The target was a bacterial 3-hydroxyacyl-CoA dehydrogenase family protein.

Target sequence: IPVRKEKAGYVLDSLLVPLLNAAADLAAGGYAEPEDVDKVWRIATGAPMGPFQIYDIIRLNTPYNILSHGDEHAQSLAAWLKENYIDKGRLGIASGEGFYSYKPSAD

Starting minibinder sequence: SMKDYYLLFLSVIYYRAAVVSGYKGDPMDIVDKVYALSEDKLESLSNEVKDFMDRELSSVYTDEDKKEFMKKILKILEKYTQ

A model of the two together, with the target as the first chain:
């Protein structure tokens, strides 16, 4: 299949989804905590955000829907997101909590 | 569905556009506007943003270029929220 040159917007889609999936694999497999994954990513690459910060911007329902229509591995990640975050109301910044907390501290 | 892919792309781009361009509100206000769009508008916006990136990204080198590029990305959204 020929690769289309100079389609920068499609490059982001092609890279971002695998990055988010790989990050979820590390957390779901117990290899690293989300905060540690993001810290390593930011320090090593200079990127302004790590993958779990990006998850929280996107709202977890969106990557969940994408994963749910994938292969068996993708569906296992979807289930992990649902069981550990979505079912608990932890959808990301918009809900006040996702992989990180965005709620003000109570006095 | 294709709607979810449009949302994934546009959420990241528009959050970054708000931050890089110096938007004076919460960047999530911009992301919320993207989420409020109908699927037809999400498709049109995504295509327009991708076409803009294809035309202009090769000329983005400096931090000032990035800032101007992202201001124009924000401007594109205005067509869909009025």
């Amino acid at each position: 299949i020929p690769v289309r040159k100079e389609k920068a917007g499609y490059v982001l889609d092609s890279l971002l989804v695998p990055l988010l999936n790989a990050a979820a694999d590390l957390a779901a497999g117990g290899y690293a905590e989300p905060e540690d994954v993001d810290k390593v990513w930011r320090i090593a690459t200079g990127a302004p955000m790590g993958p779990f910060q990006i998850y929280d911007i996107i709202r977890l329902n969106t990557p969940y829907n994408i994963l749910s229509h994938g292969d068996e591995h993708a569906q296992s990640l979807a289930a992990w997101l649902k069981e550990n975050y979505i079912d608990k109301g932890r959808l990301g910044i918009a809900s006040g909590e996702g992989f990180y907390s965005y709620k003000p501290s109570a006095d | 569905s294709m709607k979810d892919y449009y949302l994934l792309f546009l959420s990241v781009i528009y959050y970054r556009a708000a931050v890089v361009s110096g938007y004076k509100g919460d960047p999530m206000d911009i992301v919320d506007k993207v989420y409020a769009l109908s699927e037809d508008k999400l498709e049109s916006l995504s295509n327009e943003v991708k076409d803009f990136m294809d035309r202009e990204l090769s000329s983005v080198y400096t931090d000032e270029d990035k800032k101007e590029f992202m201001k124009k990305i924000l401007k594109i959204l205005e067509k869909y929220t009025q």

All structures and effects here were computed rather than measured, by comparing how favorably a model rated each predicted interface.

## Candidate 1

Changing binder methionine 28 to aspartate and tyrosine 35 to phenylalanine ranked far below the starting design, which remained the template. Met28 had rested against target Ile93, while Tyr35 had touched target Arg59 and hydrogen-bonded to Thr62 and the Ile58 backbone. No reliable binding arrangement emerged, so neither replacement could be singled out.

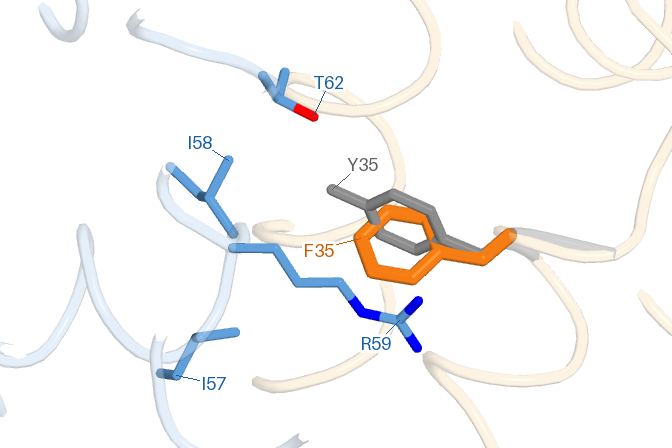
Tyrosine 35 to phenylalanine, overlaid on the earlier pose near target Ile58, Arg59 and Thr62, with the old side chain gray, the new orange and target residues blue. Throughout, dashed lines are the polar contacts of just the one model drawn; the text counts only contacts that most of the models share.

## Candidate 2

Valine 31 to tyrosine was expected to reduce affinity sharply. The binder's valine, in helix 2, had only grazed target Ile57. With tyrosine the complex became uncertain, perhaps because the ring needed more room than was available.

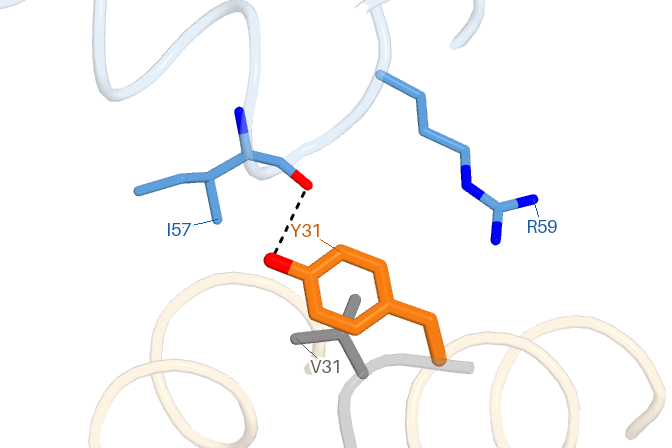
Valine 31 to tyrosine, near target Ile57 and Arg59.

## Candidate 3

Tyrosine 5 to valine, methionine 28 to leucine and tyrosine 35 to tryptophan together ranked lower. The original side chains had met the target at Ile66, Ile93 and the Ile58 region, respectively. Reshaping all three left no dependable model of the new contacts.

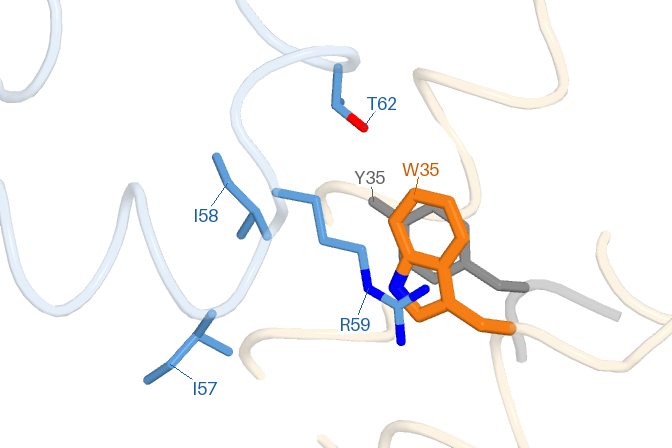
Tyrosine 35 to tryptophan, near target Ile58, Arg59 and Thr62.

## Candidate 4

With tyrosine 15 to methionine and tyrosine 35 to leucine, the design ranked much lower. Binder Tyr15, in helix 1, had lain against target Met49 and Ile57. Removing two broad aromatic surfaces may have unsettled the packing, but the binder's placement was too uncertain to tell.

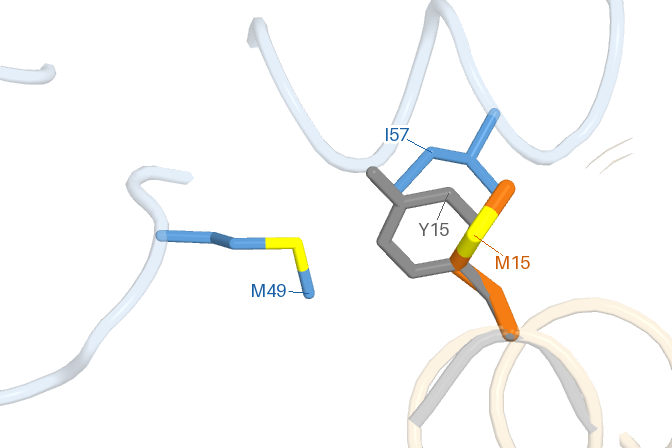
Tyrosine 15 to methionine, overlaid on the earlier pose beside target Met49 and Ile57.

## Candidate 5

Methionine 53 to glutamine left the ranking essentially unchanged, and the template was kept. Neither side chain at this helix 3 position touched the target consistently, although binder Lys50 shifted from target Gly9 to Lys7.

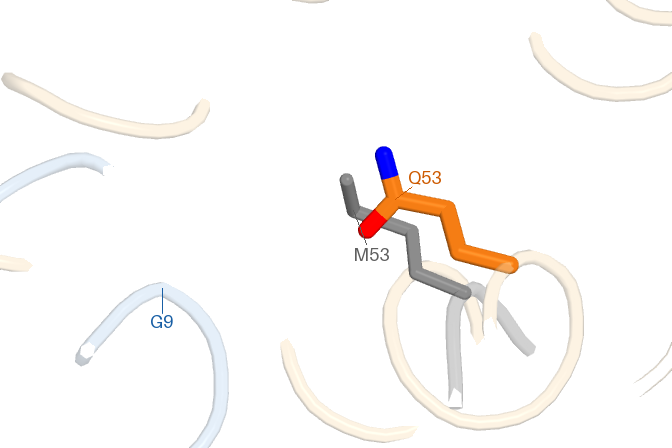
Methionine 53 to glutamine, with target Gly9.

## Candidate 6

A large drop in affinity was predicted for tyrosine 5 to isoleucine, phenylalanine 9 to leucine and tyrosine 35 to glutamate. Binder Phe9 had covered target Gly9 and Leu12, where glycine's lack of a side chain lets a ring approach closely. With three rings gone, no trustworthy arrangement was found.

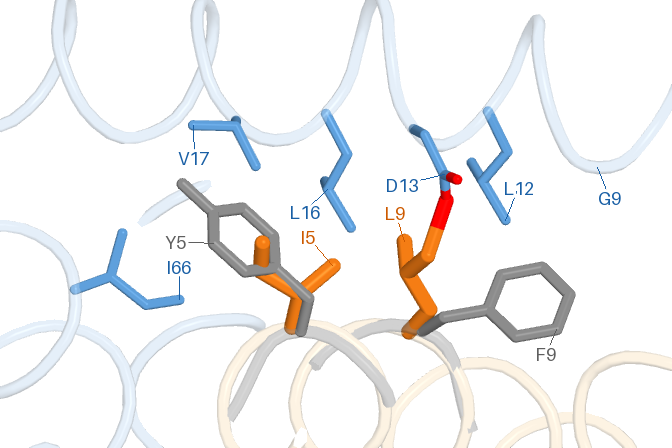
Phenylalanine 9 to leucine and tyrosine 5 to isoleucine, near target Gly9, Leu12 and Ile66.

## Candidate 7

Lysine 50 to asparagine with aspartate 54 to glutamate ranked higher and became the template. Binder Lys50 had merely leaned on target Gly9, whereas Asn50 hydrogen-bonded to the backbone of Ala8 and Gly9, a role suited to a short amide. At binder position 54, the longer glutamate exchanged a hydrogen bond to the target's Ala8 backbone for a salt bridge with its Lys5. Helix 1 also gained packing, and either replacement could have contributed.

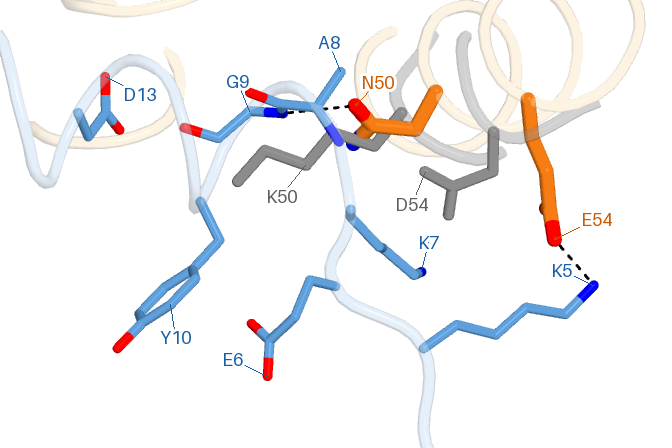
Lysine 50 to asparagine and aspartate 54 to glutamate, near target Lys5, Ala8 and Gly9.

## Candidate 8

Leucine 8 to phenylalanine, phenylalanine 9 to leucine and serine 11 to threonine ranked far lower. Binder Phe8 reached more of the target, including Val17, Leu20 and Ile66. However, Leu9 lost target Ala8 and Gly9, Thr11 only brushed target Ile58, and Asn50 lost its bond to target Ala8. Extra hydrophobic contact apparently could not offset these losses.

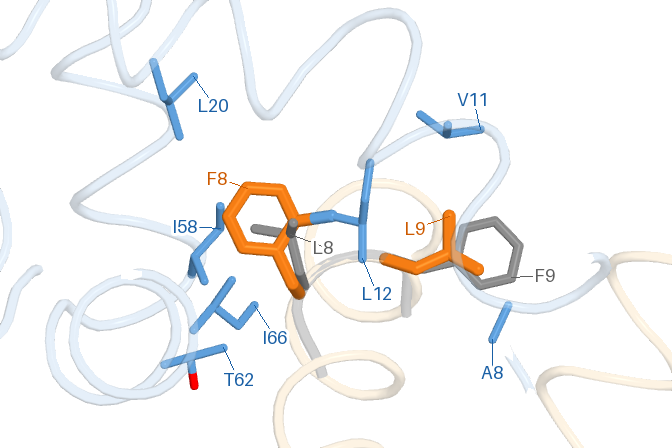
Leucine 8 to phenylalanine and phenylalanine 9 to leucine, near target Ala8, Leu12, Leu20 and Ile66.

## Candidate 9

Valine 19 to glutamine and methionine 28 to glutamate were expected to enhance affinity, and both were carried forward. Binder Glu28 kept methionine's contact with target Ile93, added Ala94 and formed a salt bridge with Arg59. Binder Tyr15 also reached target Ile93. Since Gln19 only skimmed target Met49, glutamate seemed the likelier contributor, though it was not tested alone.

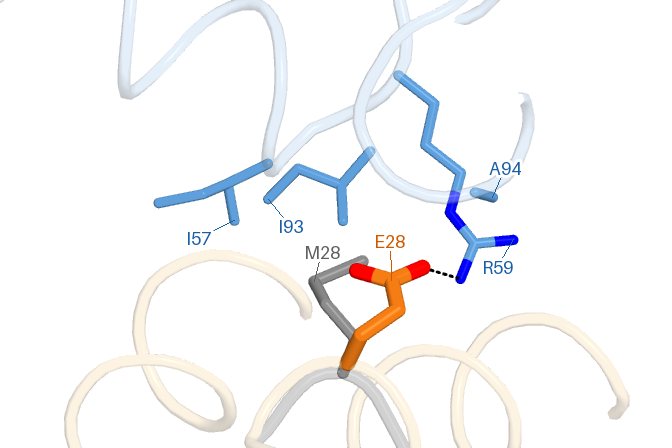
Methionine 28 to glutamate, near target Arg59, Ile93 and Ala94.

## Candidate 10

Tyrosine 6 to alanine, leucine 8 to isoleucine and threonine 81 to asparagine ranked higher, giving a new template. Binder positions 6 and 81 made no lasting target contact before or after. Ile8 retained target Asp13 and Ile58 but traded Leu16 for Thr62, while binder Asp4 moved from target Asn65 to Thr62. These exchanges did not clearly explain the gain.

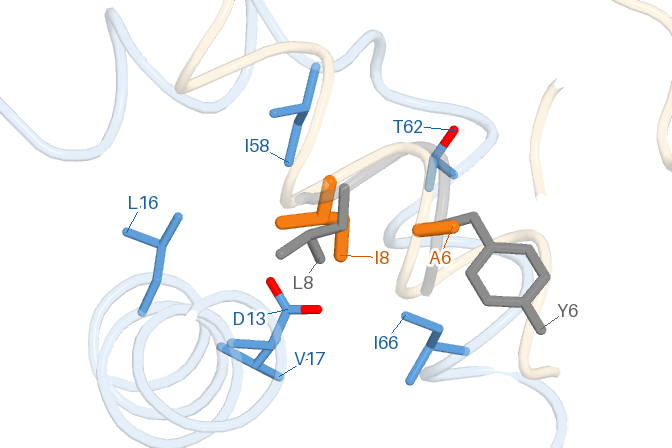
Leucine 8 to isoleucine and tyrosine 6 to alanine, with target Asp13, Leu16, Ile58 and Thr62.

## Candidate 11

Glutamate 28 to leucine was predicted to reduce affinity greatly. Leucine still touched target Ile93 but lost Ala94 and the salt bridge to Arg59. This isolated replacement suggested that the site rewarded a polar tip as well as hydrophobic packing.

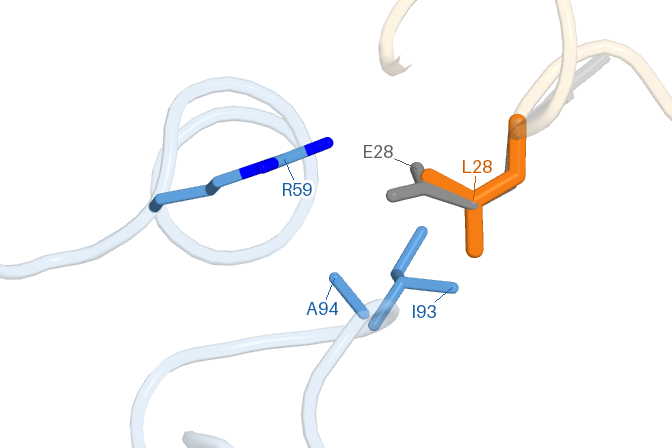
Glutamate 28 to leucine, near target Arg59, Ile93 and Ala94.

## Candidate 12

Tyrosine 35 to phenylalanine ranked higher and entered the template. Without the hydroxyl, the hydrogen bonds to target Thr62 and the Ile58 backbone disappeared, but the ring packed against Ile58 and Arg59. Binder Asp4 also regained its hydrogen bond to target Asn65. A buried hydroxyl must give up water, and its bonds here may not have repaid that cost. The same replacement had appeared in candidate 1, but alongside Asp28 and on a different template.

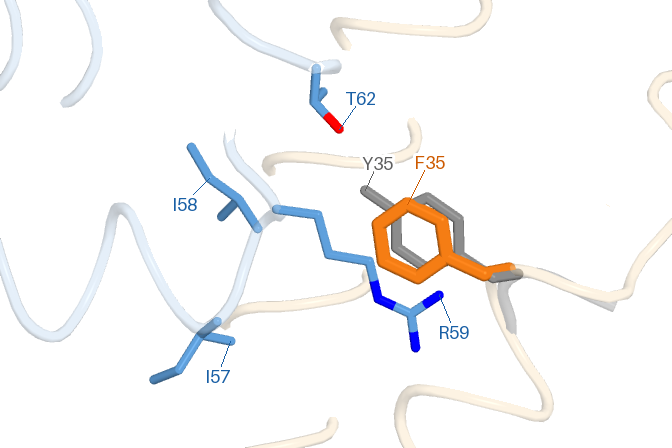
Tyrosine 35 to phenylalanine, near target Ile58, Arg59 and Thr62.

## Candidate 13

Reverting phenylalanine 35 to tyrosine and asparagine 50 to lysine ranked much lower. Tyrosine recovered its hydrogen bonds, but lysine lost those to the target's Ala8 and Gly9 backbone. Binder Asp4, Ile8 and Phe9 each lost a contact too, consistent with a less favorable seating of helix 1.

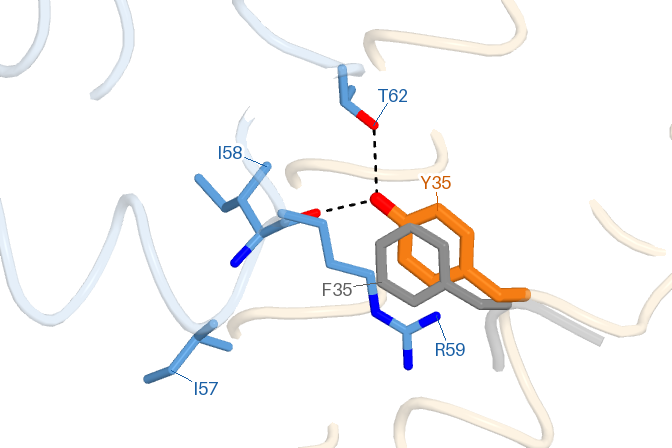
Phenylalanine 35 to tyrosine, near target Ile58, Arg59 and Thr62.

## Candidate 14

Tyrosine 5 to isoleucine with glutamate 28 to glutamine was expected to reduce affinity. Isoleucine scarcely reached target Asp13 and Ile66, which the ring had covered. Neutral glutamine kept target Ile93 but lost Ala94 and the Arg59 salt bridge. Binder Ile8, Phe9 and Asn50 also shed contacts.

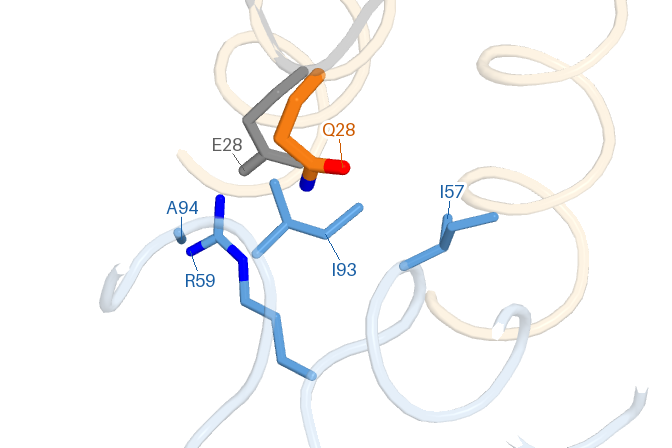
Glutamate 28 to glutamine, near target Arg59, Ile93 and Ala94.

## Candidate 15

Glutamate 28 to glutamine with valine 31 to alanine ranked about level with the template, which was retained. This time binder Gln28 hydrogen-bonded to the target's Ile57 backbone and packed against Ile57 and Ile93. Ala31, like valine, was a marginal contact. Its smaller size may have given glutamine room for a bond that compensated for the missing salt bridge.

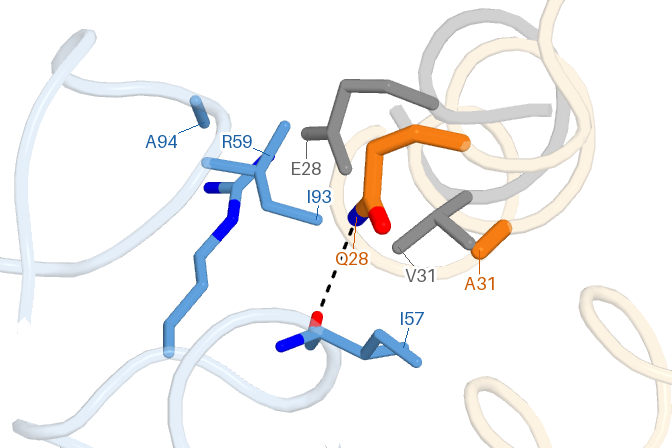
Glutamate 28 to glutamine and valine 31 to alanine, near target Ile57, Arg59 and Ile93.

## Candidate 16

The ranking fell steeply with glutamate 28 to aspartate and asparagine 50 to serine. Both shortened side chains might have struggled to reach their target partners, Arg59 and the Ala8 and Gly9 backbone, but no reliable complex was available to confirm this.

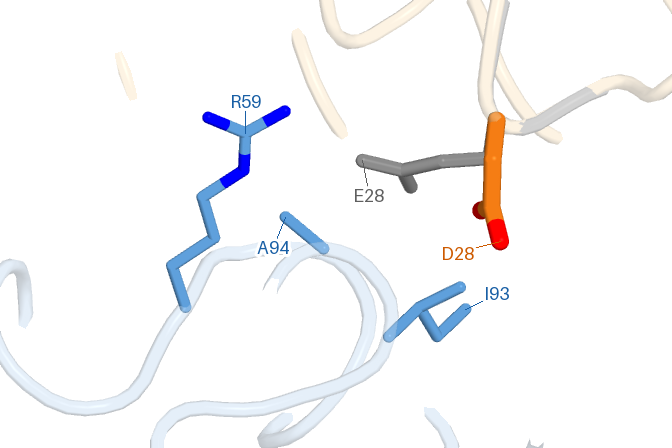
Glutamate 28 to aspartate, overlaid on the earlier pose near target Arg59, Ile93 and Ala94.

## Candidate 17

Phenylalanine 9 to leucine, tyrosine 15 to histidine and aspartate 32 to glycine ranked far lower. The replacements reduced two packing surfaces and removed binder Asp32's salt bridge with target Arg59. Glycine also tends to destabilize helices. The binder's position became uncertain, leaving these effects inseparable.

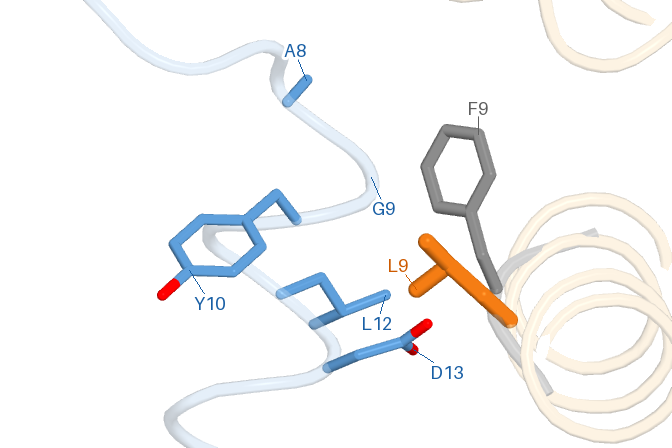
Phenylalanine 9 to leucine, overlaid on the earlier pose near target Ala8, Gly9 and Leu12.

## Candidate 18

Arginine 16 to lysine, glutamate 28 to methionine and asparagine 50 to lysine were expected to reduce affinity substantially. Binder Lys16 kept arginine's charge but lost its packing against target Pro48 and Met49. Met28 touched target Ile57 and Ile93 without a salt bridge, and Lys50 again lacked the backbone hydrogen bonds.

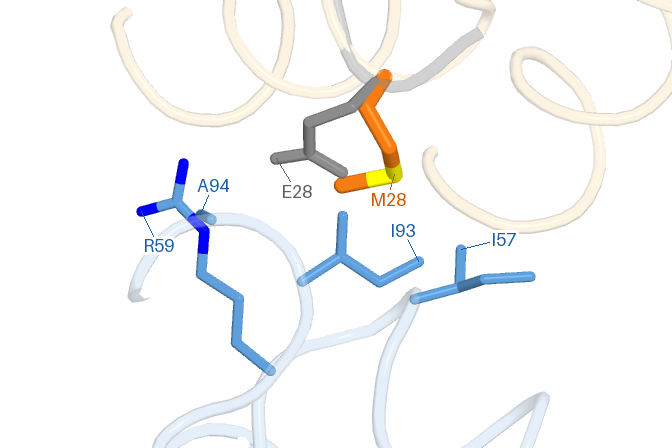
Glutamate 28 to methionine, near target Ile57, Arg59 and Ile93.

## Candidate 19

Tyrosine 5 to phenylalanine and tyrosine 15 to phenylalanine ranked far below the template. Binder Tyr5 had met target Asp13 and Ile66, and Tyr15 target Met49, Ile57 and Ile93. Only the hydroxyls were removed, yet no dependable complex resulted. Neither had shown a hydrogen bond to the target, so the contacts left this unexplained.

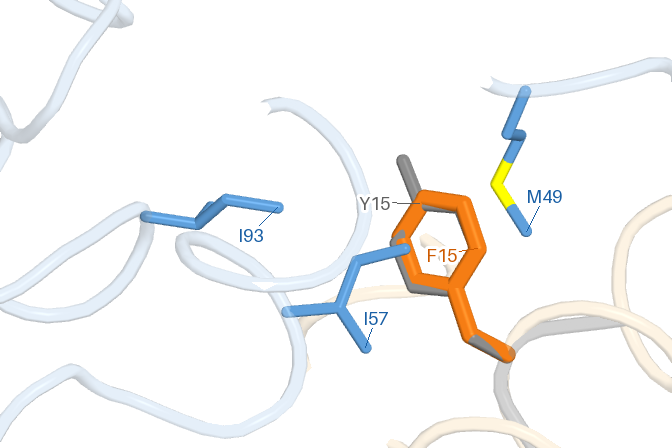
Tyrosine 15 to phenylalanine, overlaid on the earlier pose near target Met49, Ile57 and Ile93.

## What the predictions favored

Candidate 12 was the best overall, ranking far above the start with a confidently predicted interface. It carried the replacements from candidates 7, 9, 10 and 12.

Final sequence: SMKDYALIFLSVIYYRAAQVSGYKGDPEDIVDKVFALSEDKLESLSNEVNDFMERELSSVYTDEDKKEFMKKILKILEKYNQ

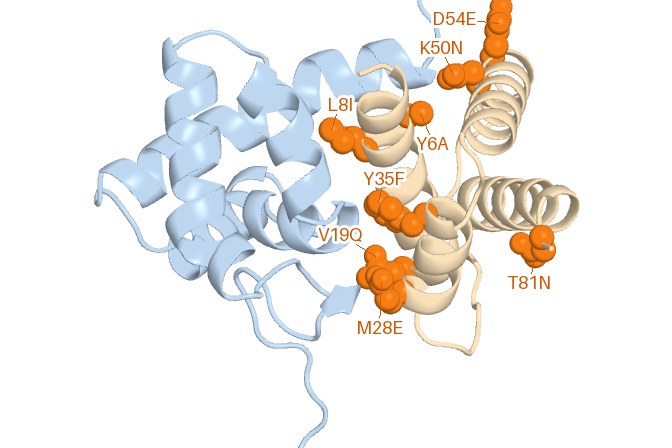
The final complex, with the target pale blue, the binder pale orange and side chains differing from the start as orange spheres.

On binder helix 1, the predictions favored Tyr5 against target Asp13 and Ile66, Ile8 against Ile58 and Thr62, and Phe9 over Ala8, Gly9 and Leu12. Binder Tyr15 and Arg16 covered the target's Met49 region, while Asp4 hydrogen-bonded to its Asn65.

On helix 2, target Arg59 was best served by two acids, Glu28 and Asp32, and the nonpolar ring of Phe35. Glutamine was tolerated at 28 when paired with Ala31. On helix 3, the favored residue at 50 was asparagine, whose amide engaged the target's Ala8 and Gly9 backbone. Binder Glu54's salt bridge was not among the final contacts.

The predictions argued against leucine at binder position 28, a bulky ring at 31 and a hydroxyl on the ring at 35. Designs that replaced Tyr5, Phe9, Tyr15, Arg16 or Asp32 also ranked lower, although those changes were tested only in combinations.